# A helical minibinder against the copper chaperone PCu(A)C

The binder covered a patch of β-strands and neighbouring loops on PCu(A)C, a copper chaperone from Betaproteobacteria. This surface was rich in methionine, with histidines among the strand residues and prolines and glycines in the loops.

Target sequence: MLALTLIAAASEEAGVSVRNAWVRESPPGVAMMAGYMALQNNTSRSQVIVAAHSSDFETVMIHRTIVKNGMAGMEHAPQIELAPNASLIFAPGGYHLMLMNPKRTLRAGNSVVINLEFRGGPVLPVAFEVRK

Starting binder, 71 residues: MKLLSDEKKTRIIKKNIRRMKELARMIKSGEKGPKTRKELIEELRELALYLLIFLVEEGLFDEYKEVFKDV

Modelled complex:
Amino acid sequence: MLALTLIAAASEEAGVSVRNAWVRESPPGVAMMAGYMALQNNTSRSQVIVAAHSSDFETVMIHRTIVKNGMAGMEHAPQIELAPNASLIFAPGGYHLMLMNPKRTLRAGNSVVINLEFRGGPVLPVAFEVRK
Amino acid sequence: MKLLSDEKKTRIIKKNIRRMKELARMIKSGEKGPKTRKELIEELRELALYLLIFLVEEGLFDEYKEVFKDV
Repeated sequence: MLALTLIAAASEEAGVSVRNAWVRESPPGVAMMAGYMALQNNTSRSQVIVAAHSSDFETVMIHRTIVKNGMAGMEHAPQIELAPNASLIFAPGGYHLMLMNPKRTLRAGNSVVINLEFRGGPVLPVAFEVRK
Repeated sequence: MKLLSDEKKTRIIKKNIRRMKELARMIKSGEKGPKTRKELIEELRELALYLLIFLVEEGLFDEYKEVFKDV
């Protein structure tokens, strides 16, 4: 009974799906890219993303674009909580993955894998399409 | 669905640019203040990054790219 409960809980943490995962191709000379996706928690439990990483970038952070004092700015989001059955869209002007210092040239049509780390240890690899 | 109107985007961009130019002048002048030259350069770089991301996200980079020739 307890072992079955732990297995079910781990399975439910893997119940987050990702749609429309894409990265905007950077202008020449820009050492950062922004990534976007649509997250859906398909479970009856909160799921919390606590970090992201990729072998193709030196650093991946979760940020939110904001307007502060009439200027463009960003807030670091150290974690993302998805309530049971909730969705969250990363889109231009809102949440995004900040992808710093690409380790290879990435052009429209290329693919990169970004790993989403969840509270409790599960890691979800997501393929992102680079787009213009 | 757009998050901001074209007029509001322009106001945001112009205010970022004004602050970036102010920082550039402070760095160039060598004026003593509460921030070191290194701190001013870091702030300017951050604002340029924020503006760059905003312009790329909104599809406006080509319209404003000349601003970045000085940073």

Nothing here was measured: the structures were predicted, and each effect on binding reflects a model's assessment of the interface. Each variant was made from, and compared with, the best design at that point, called the parent.

## Helix 2 across the strands

The first change was E57H, in binder helix 2. The glutamate had rested against target Y36 and P92 and formed a hydrogen bond to the backbone of G93. Predicted binding was reduced, and the starting design remained the parent. The model could not place this variant reliably, so there were no new contacts to interpret. A rigid imidazole ring may have fitted poorly where the flexible glutamate had been.

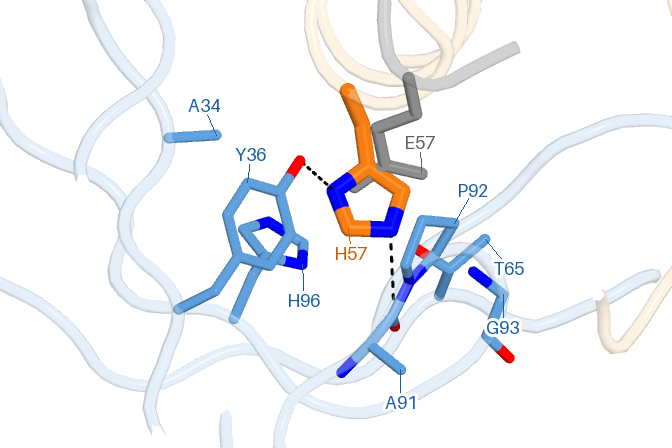
Binder change E57H, with the old side chain in gray, the new one in orange and target residues, including Y36, P92 and G93, in blue. In every panel, a dashed line is a polar contact in that particular model; the text follows the consensus of the predictions, so the two can differ.

Y50D replaced a helix 2 tyrosine that lay across target A72, G73 and M74. Predicted binding improved, and this variant became the parent. The aspartate touched only G73, so added contact could not explain the gain. A short polar side chain may simply have suited this stretch of strand better than a large ring.

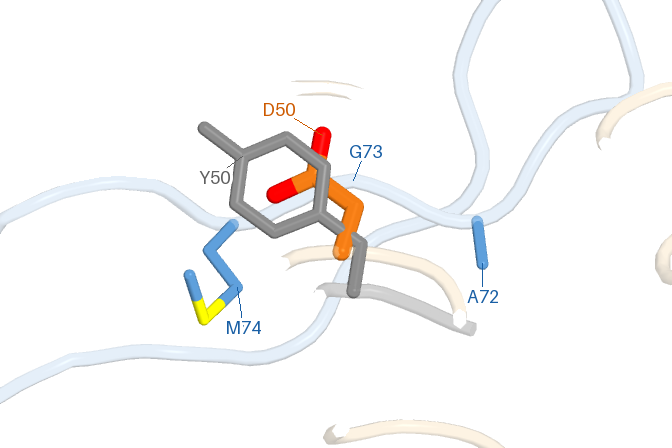
Binder change Y50D beside target A72, G73 and M74.

## Along the target strand from M71 to M74

In binder helix 1, N16 touched target M71 and A72 and hydrogen-bonded to the A72 backbone. Making N16T left predicted binding about the same, and the change was not kept. Threonine preserved the hydrogen bond and the M71 contact, although it no longer packed against A72, and binder K15 lost its packing against target N69. Another small polar residue could apparently do the essential job.

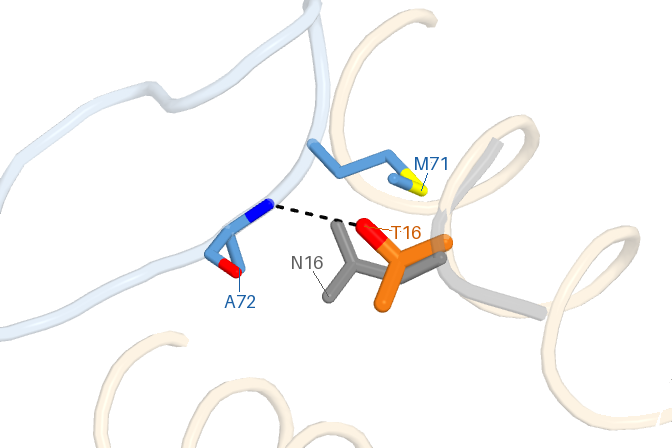
Binder change N16T beside target M71 and A72.

N16Y put an aromatic ring in place of the same asparagine, with its bond to the target A72 backbone. Predicted binding fell sharply, and no dependable model of the complex emerged. Tyrosine was probably too large to sit so near the strand, and its hydroxyl too far out to replace the original bond.

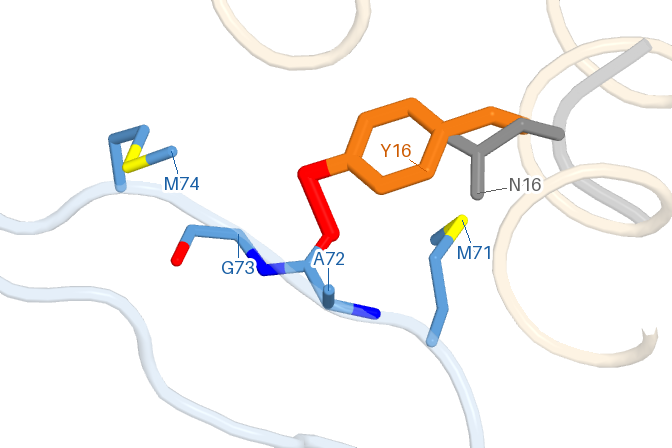
Binder change N16Y along target residues M71 to M74.

D50L exchanged the aspartate next to target G73 for a nonpolar residue of similar shape. The result was a large reduction in predicted binding, with the binder's placement uncertain. Since aspartate had outperformed both tyrosine and leucine, polarity seemed to matter at this position, and not size alone.

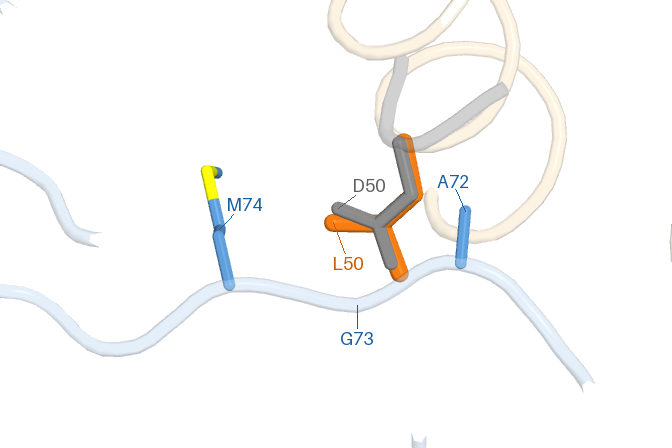
Binder change D50L near target A72, G73 and M74.

In helix 1, R19L replaced an arginine that leaned on target M71. This reduced predicted binding. Leucine still touched M71, so the contacts did not explain the loss, though arginine's reach or charge may have contributed. The parent still carried only Y50D.

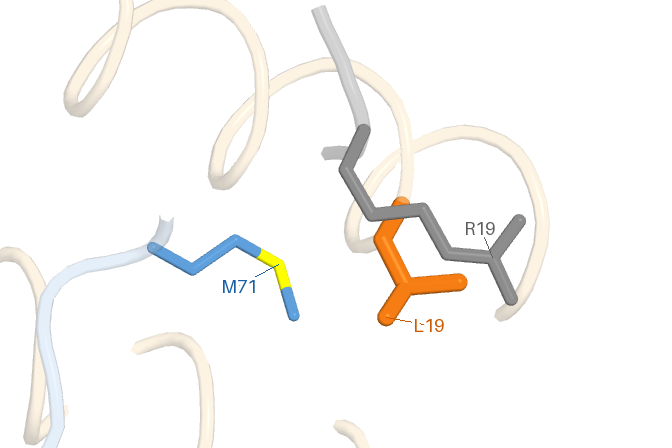
Binder change R19L next to target M71.

## The methionine patches around target M32 and M71

Binder I53, in helix 2, sat among target M32, M74 and M98. With I53Y, predicted binding was essentially unchanged, and the parent kept its isoleucine. Tyrosine met the same methionines, while binder N16 lost its packing against target A72. Methionine side chains are flexible, and these appeared to make room for a ring without rewarding the extra bulk.

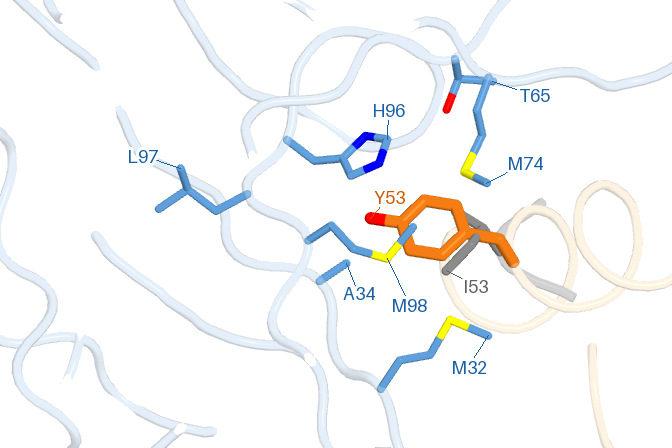
Binder change I53Y among target M32, M74, H96 and M98.

The next variant combined N16Y with L52Y. The asparagine had bonded to the target A72 backbone, and the helix 2 leucine had touched target V30 and M32. Predicted binding was greatly reduced, and the model settled on no trustworthy arrangement. N16Y alone had done comparable damage, so little could be learned about L52Y.

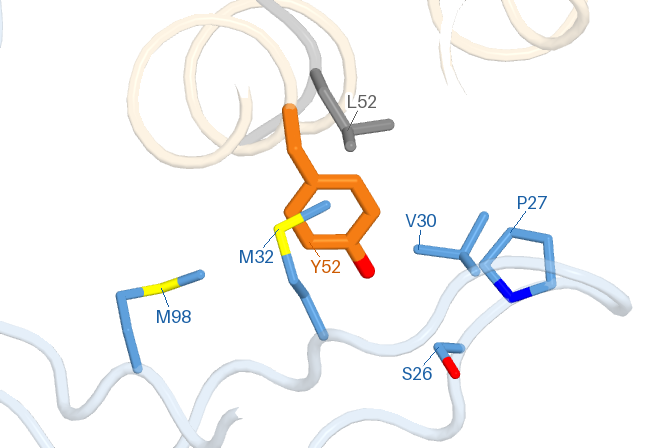
Binder change L52Y near target P27, V30 and M32.

N16F and I53W introduced aromatic residues at two binder sites, the first facing target M71 and A72 and the second facing M32, M74 and M98. Predicted binding dropped steeply, again without a reliable bound structure. Phenylalanine has no side-chain group to replace the bond to A72, which fitted the earlier results at position 16. The effect of the tryptophan could not be separated out.

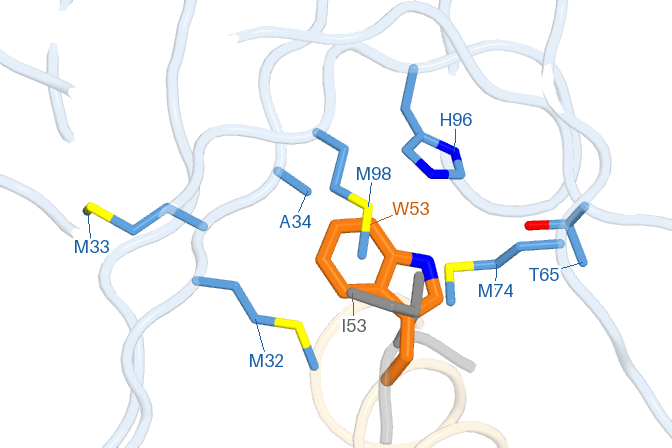
Binder change I53W among target M32, M74, H96 and M98.

R19P was paired with L52F, replacing the arginine on target M71 and the leucine on target V30 and M32. Together they reduced predicted binding and were set aside. Phenylalanine kept the leucine's partners, but proline only grazed M71, and binder K15 stopped packing against target N69. Proline lacks the backbone NH that a helix uses for hydrogen bonding and may have distorted helix 1, although neither change was tested alone.

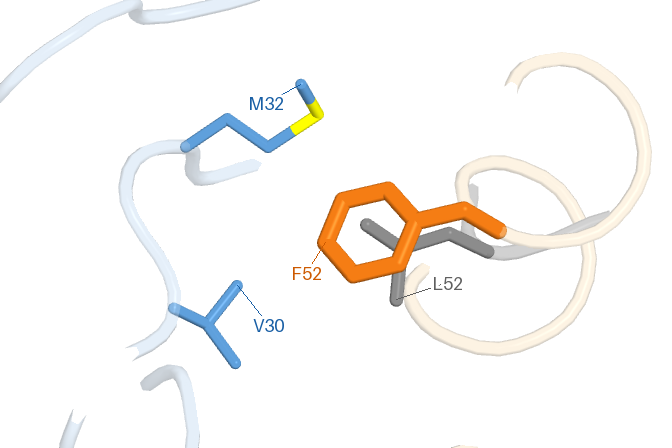
Binder change L52F beside target V30 and M32.

I53E placed a carboxylate where isoleucine had made nonpolar contact with target M32, M74 and M98. Predicted binding improved greatly, giving a new parent with Y50D and I53E. The glutamate still lay against those methionines and also formed hydrogen bonds to target H63 and H96. Its methylene groups probably supplied the packing while its tip satisfied histidines to which neither isoleucine nor tyrosine had bonded.

Other contacts shifted too. Binder V56 reached target M33, binder D62 reached target P27, and binder E57 gained a backbone hydrogen bond to target Y36. Packing was lost between binder N16 and target A72, and between binder E57 and target P92.

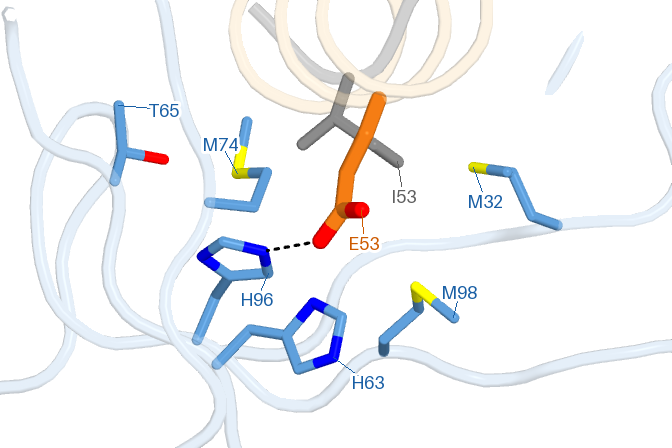
Binder change I53E with target M32, H63, M74, H96 and M98.

K15E and E53Y were then made together. The helix 1 lysine had bonded to the target N69 backbone and touched N69, G70 and M71, while the glutamate had engaged the methionines and both histidines. A large loss of predicted binding followed. Binder E15 kept only G70 and M71, and Y53 kept the methionines without the histidine bonds. The binder also lost its V56 contact with M33, its D62 contact with P27 and a bond from E57 to H96. Given the earlier results at position 53, removing the glutamate was a likely cause, but the charge reversal at position 15 may have added to it.

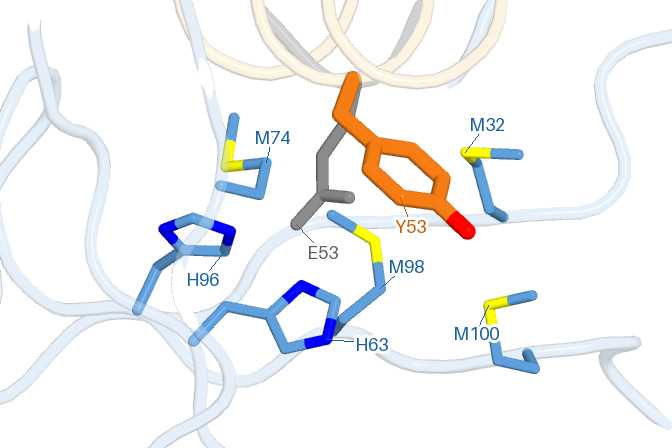
Binder change E53Y with target M32, H63, M74, H96 and M98.

## Around target Y36 and the P92 loop

D50N and E57A removed two negative charges from the binder. In the parent, D50 touched target G73. The E57 side chain lay against target H96 and hydrogen-bonded to Y36, T65, H96 and the G93 backbone, while its own backbone bonded to target R24 and Y36. Predicted binding held about level, and the parent was retained.

Asparagine still touched G73, suggesting that position 50 could be polar without being charged. Alanine kept only the backbone bonds. Binder L4, E53 and F54 gained packing against target G93, H63 and M74 respectively, while binder K15 and D62 lost theirs against N69 and P27.

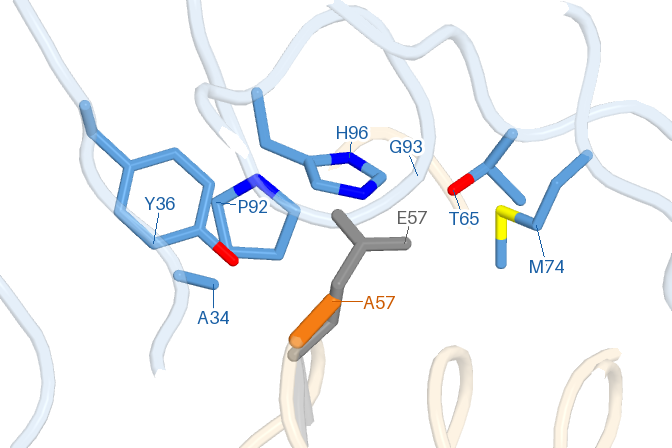
Binder change E57A near target Y36, T65, G93 and H96.

L52K and E57V replaced the leucine, which now touched only target M32, and the glutamate with its hydrogen-bond network around target Y36 and H96. There was no appreciable shift in predicted binding, and neither change was carried forward. Lysine still lay against M32, presumably through its hydrocarbon stem. Valine retained the backbone bonds and touched target P92 and H96, and binder F54 gained contact with target M74. Both positions seemed to allow some variety.

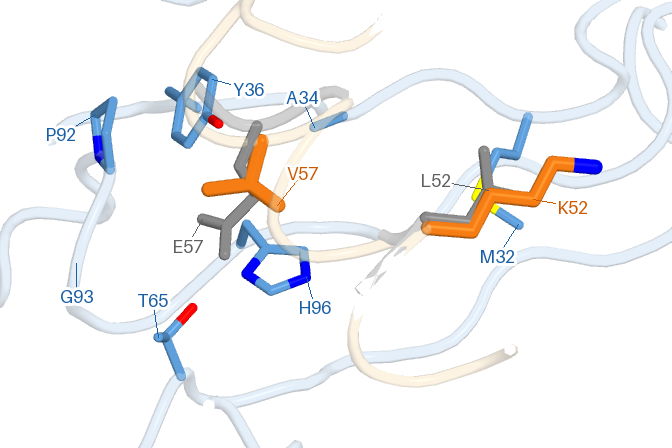
Binder changes E57V and L52K with target M32, Y36, P92 and H96.

E57A was also made alone, removing the side chain that bonded to target Y36, T65, G93 and H96. Predicted binding was effectively unchanged, so the parent stood. The backbone bonds to target R24 and Y36 persisted, and binder L4, E53 and F54 again picked up packing against G93, H63 and M74. Either the glutamate's side-chain bonds brought little net benefit, as can happen when polar groups must give up water to form them, or the new packing made up for their loss.

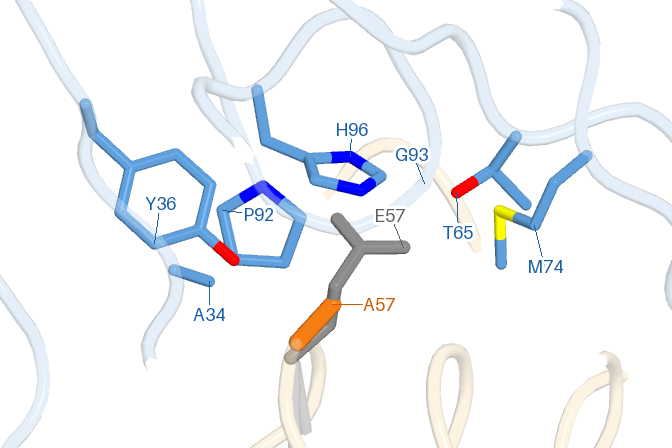
Binder change E57A with target Y36, T65, P92, G93 and H96.

K2S and L4F altered the binder's N-terminal loop, where neither original residue had a consistent contact with the target. The pair improved predicted binding and was kept. Serine bonded to the target P92 backbone, and phenylalanine settled against target V67 and G93. Between them, binder L3 formed a backbone-to-backbone hydrogen bond with P92. Binder F54 also gained target M74, while binder I12 lost V67 and binder E57 lost its side-chain bond to Y36. A loosely attached end appeared to have become part of the interface, though the gain could not be assigned to either change alone.

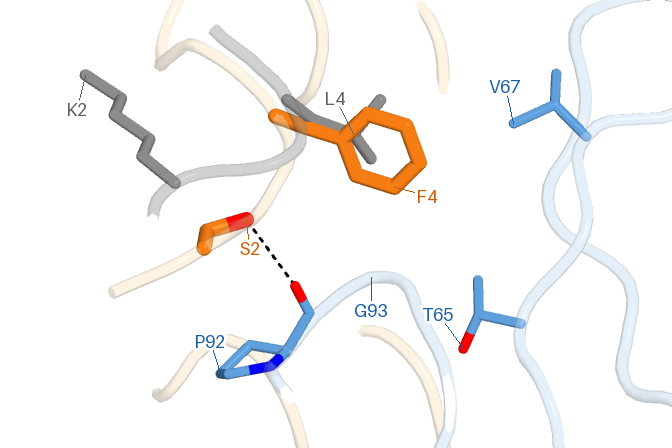
Binder changes L4F and K2S beside target V67, P92 and G93.

## The interface as a whole

The best design carried K2S, L4F, Y50D and I53E. Its predicted binding was greatly improved over the start, and its interface was modelled with confidence.

Final binder: MSLFSDEKKTRIIKKNIRRMKELARMIKSGEKGPKTRKELIEELRELALDLLEFLVEEGLFDEYKEVFKDV

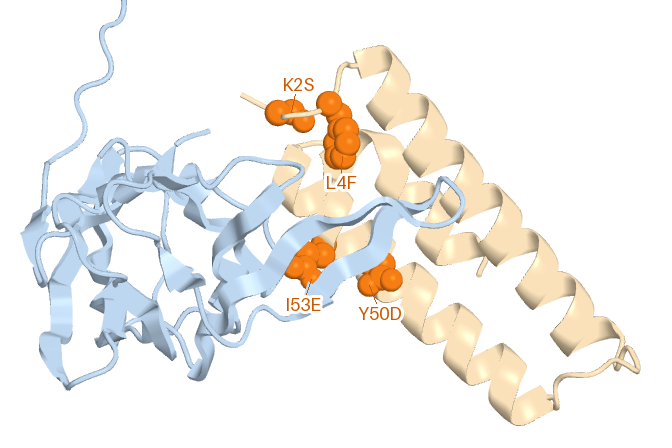
The whole final complex, with the target in pale blue, the binder in pale orange and the side chains that differ from the start as orange spheres.

The predictions most strongly favored glutamate at binder position 53, where one side chain could lie against target M32, M74 and M98 and bond to H63 and H96. Along the target strand from M71 to M74 they favored small polar residues: asparagine or threonine at binder position 16, bonding to the A72 backbone, and aspartate at position 50, where asparagine also appeared acceptable. Arginine was preferred at position 19, against target M71. Serine at position 2 and phenylalanine at position 4 were favored as a pair beside the target's P92 loop.

Binder position 57 bonded to the target partly through its backbone and, with E53 present, accepted alanine or valine, the latter tested alongside lysine at position 52. The predictions argued against aromatic residues at position 16, leucine or tyrosine at 50, leucine at 19 and, at least in the starting design, histidine at 57. Proline at 19, glutamate at 15, tryptophan at 53 and aromatic residues at 52 appeared only in pairs with reduced predicted binding, so the case for avoiding each was less certain.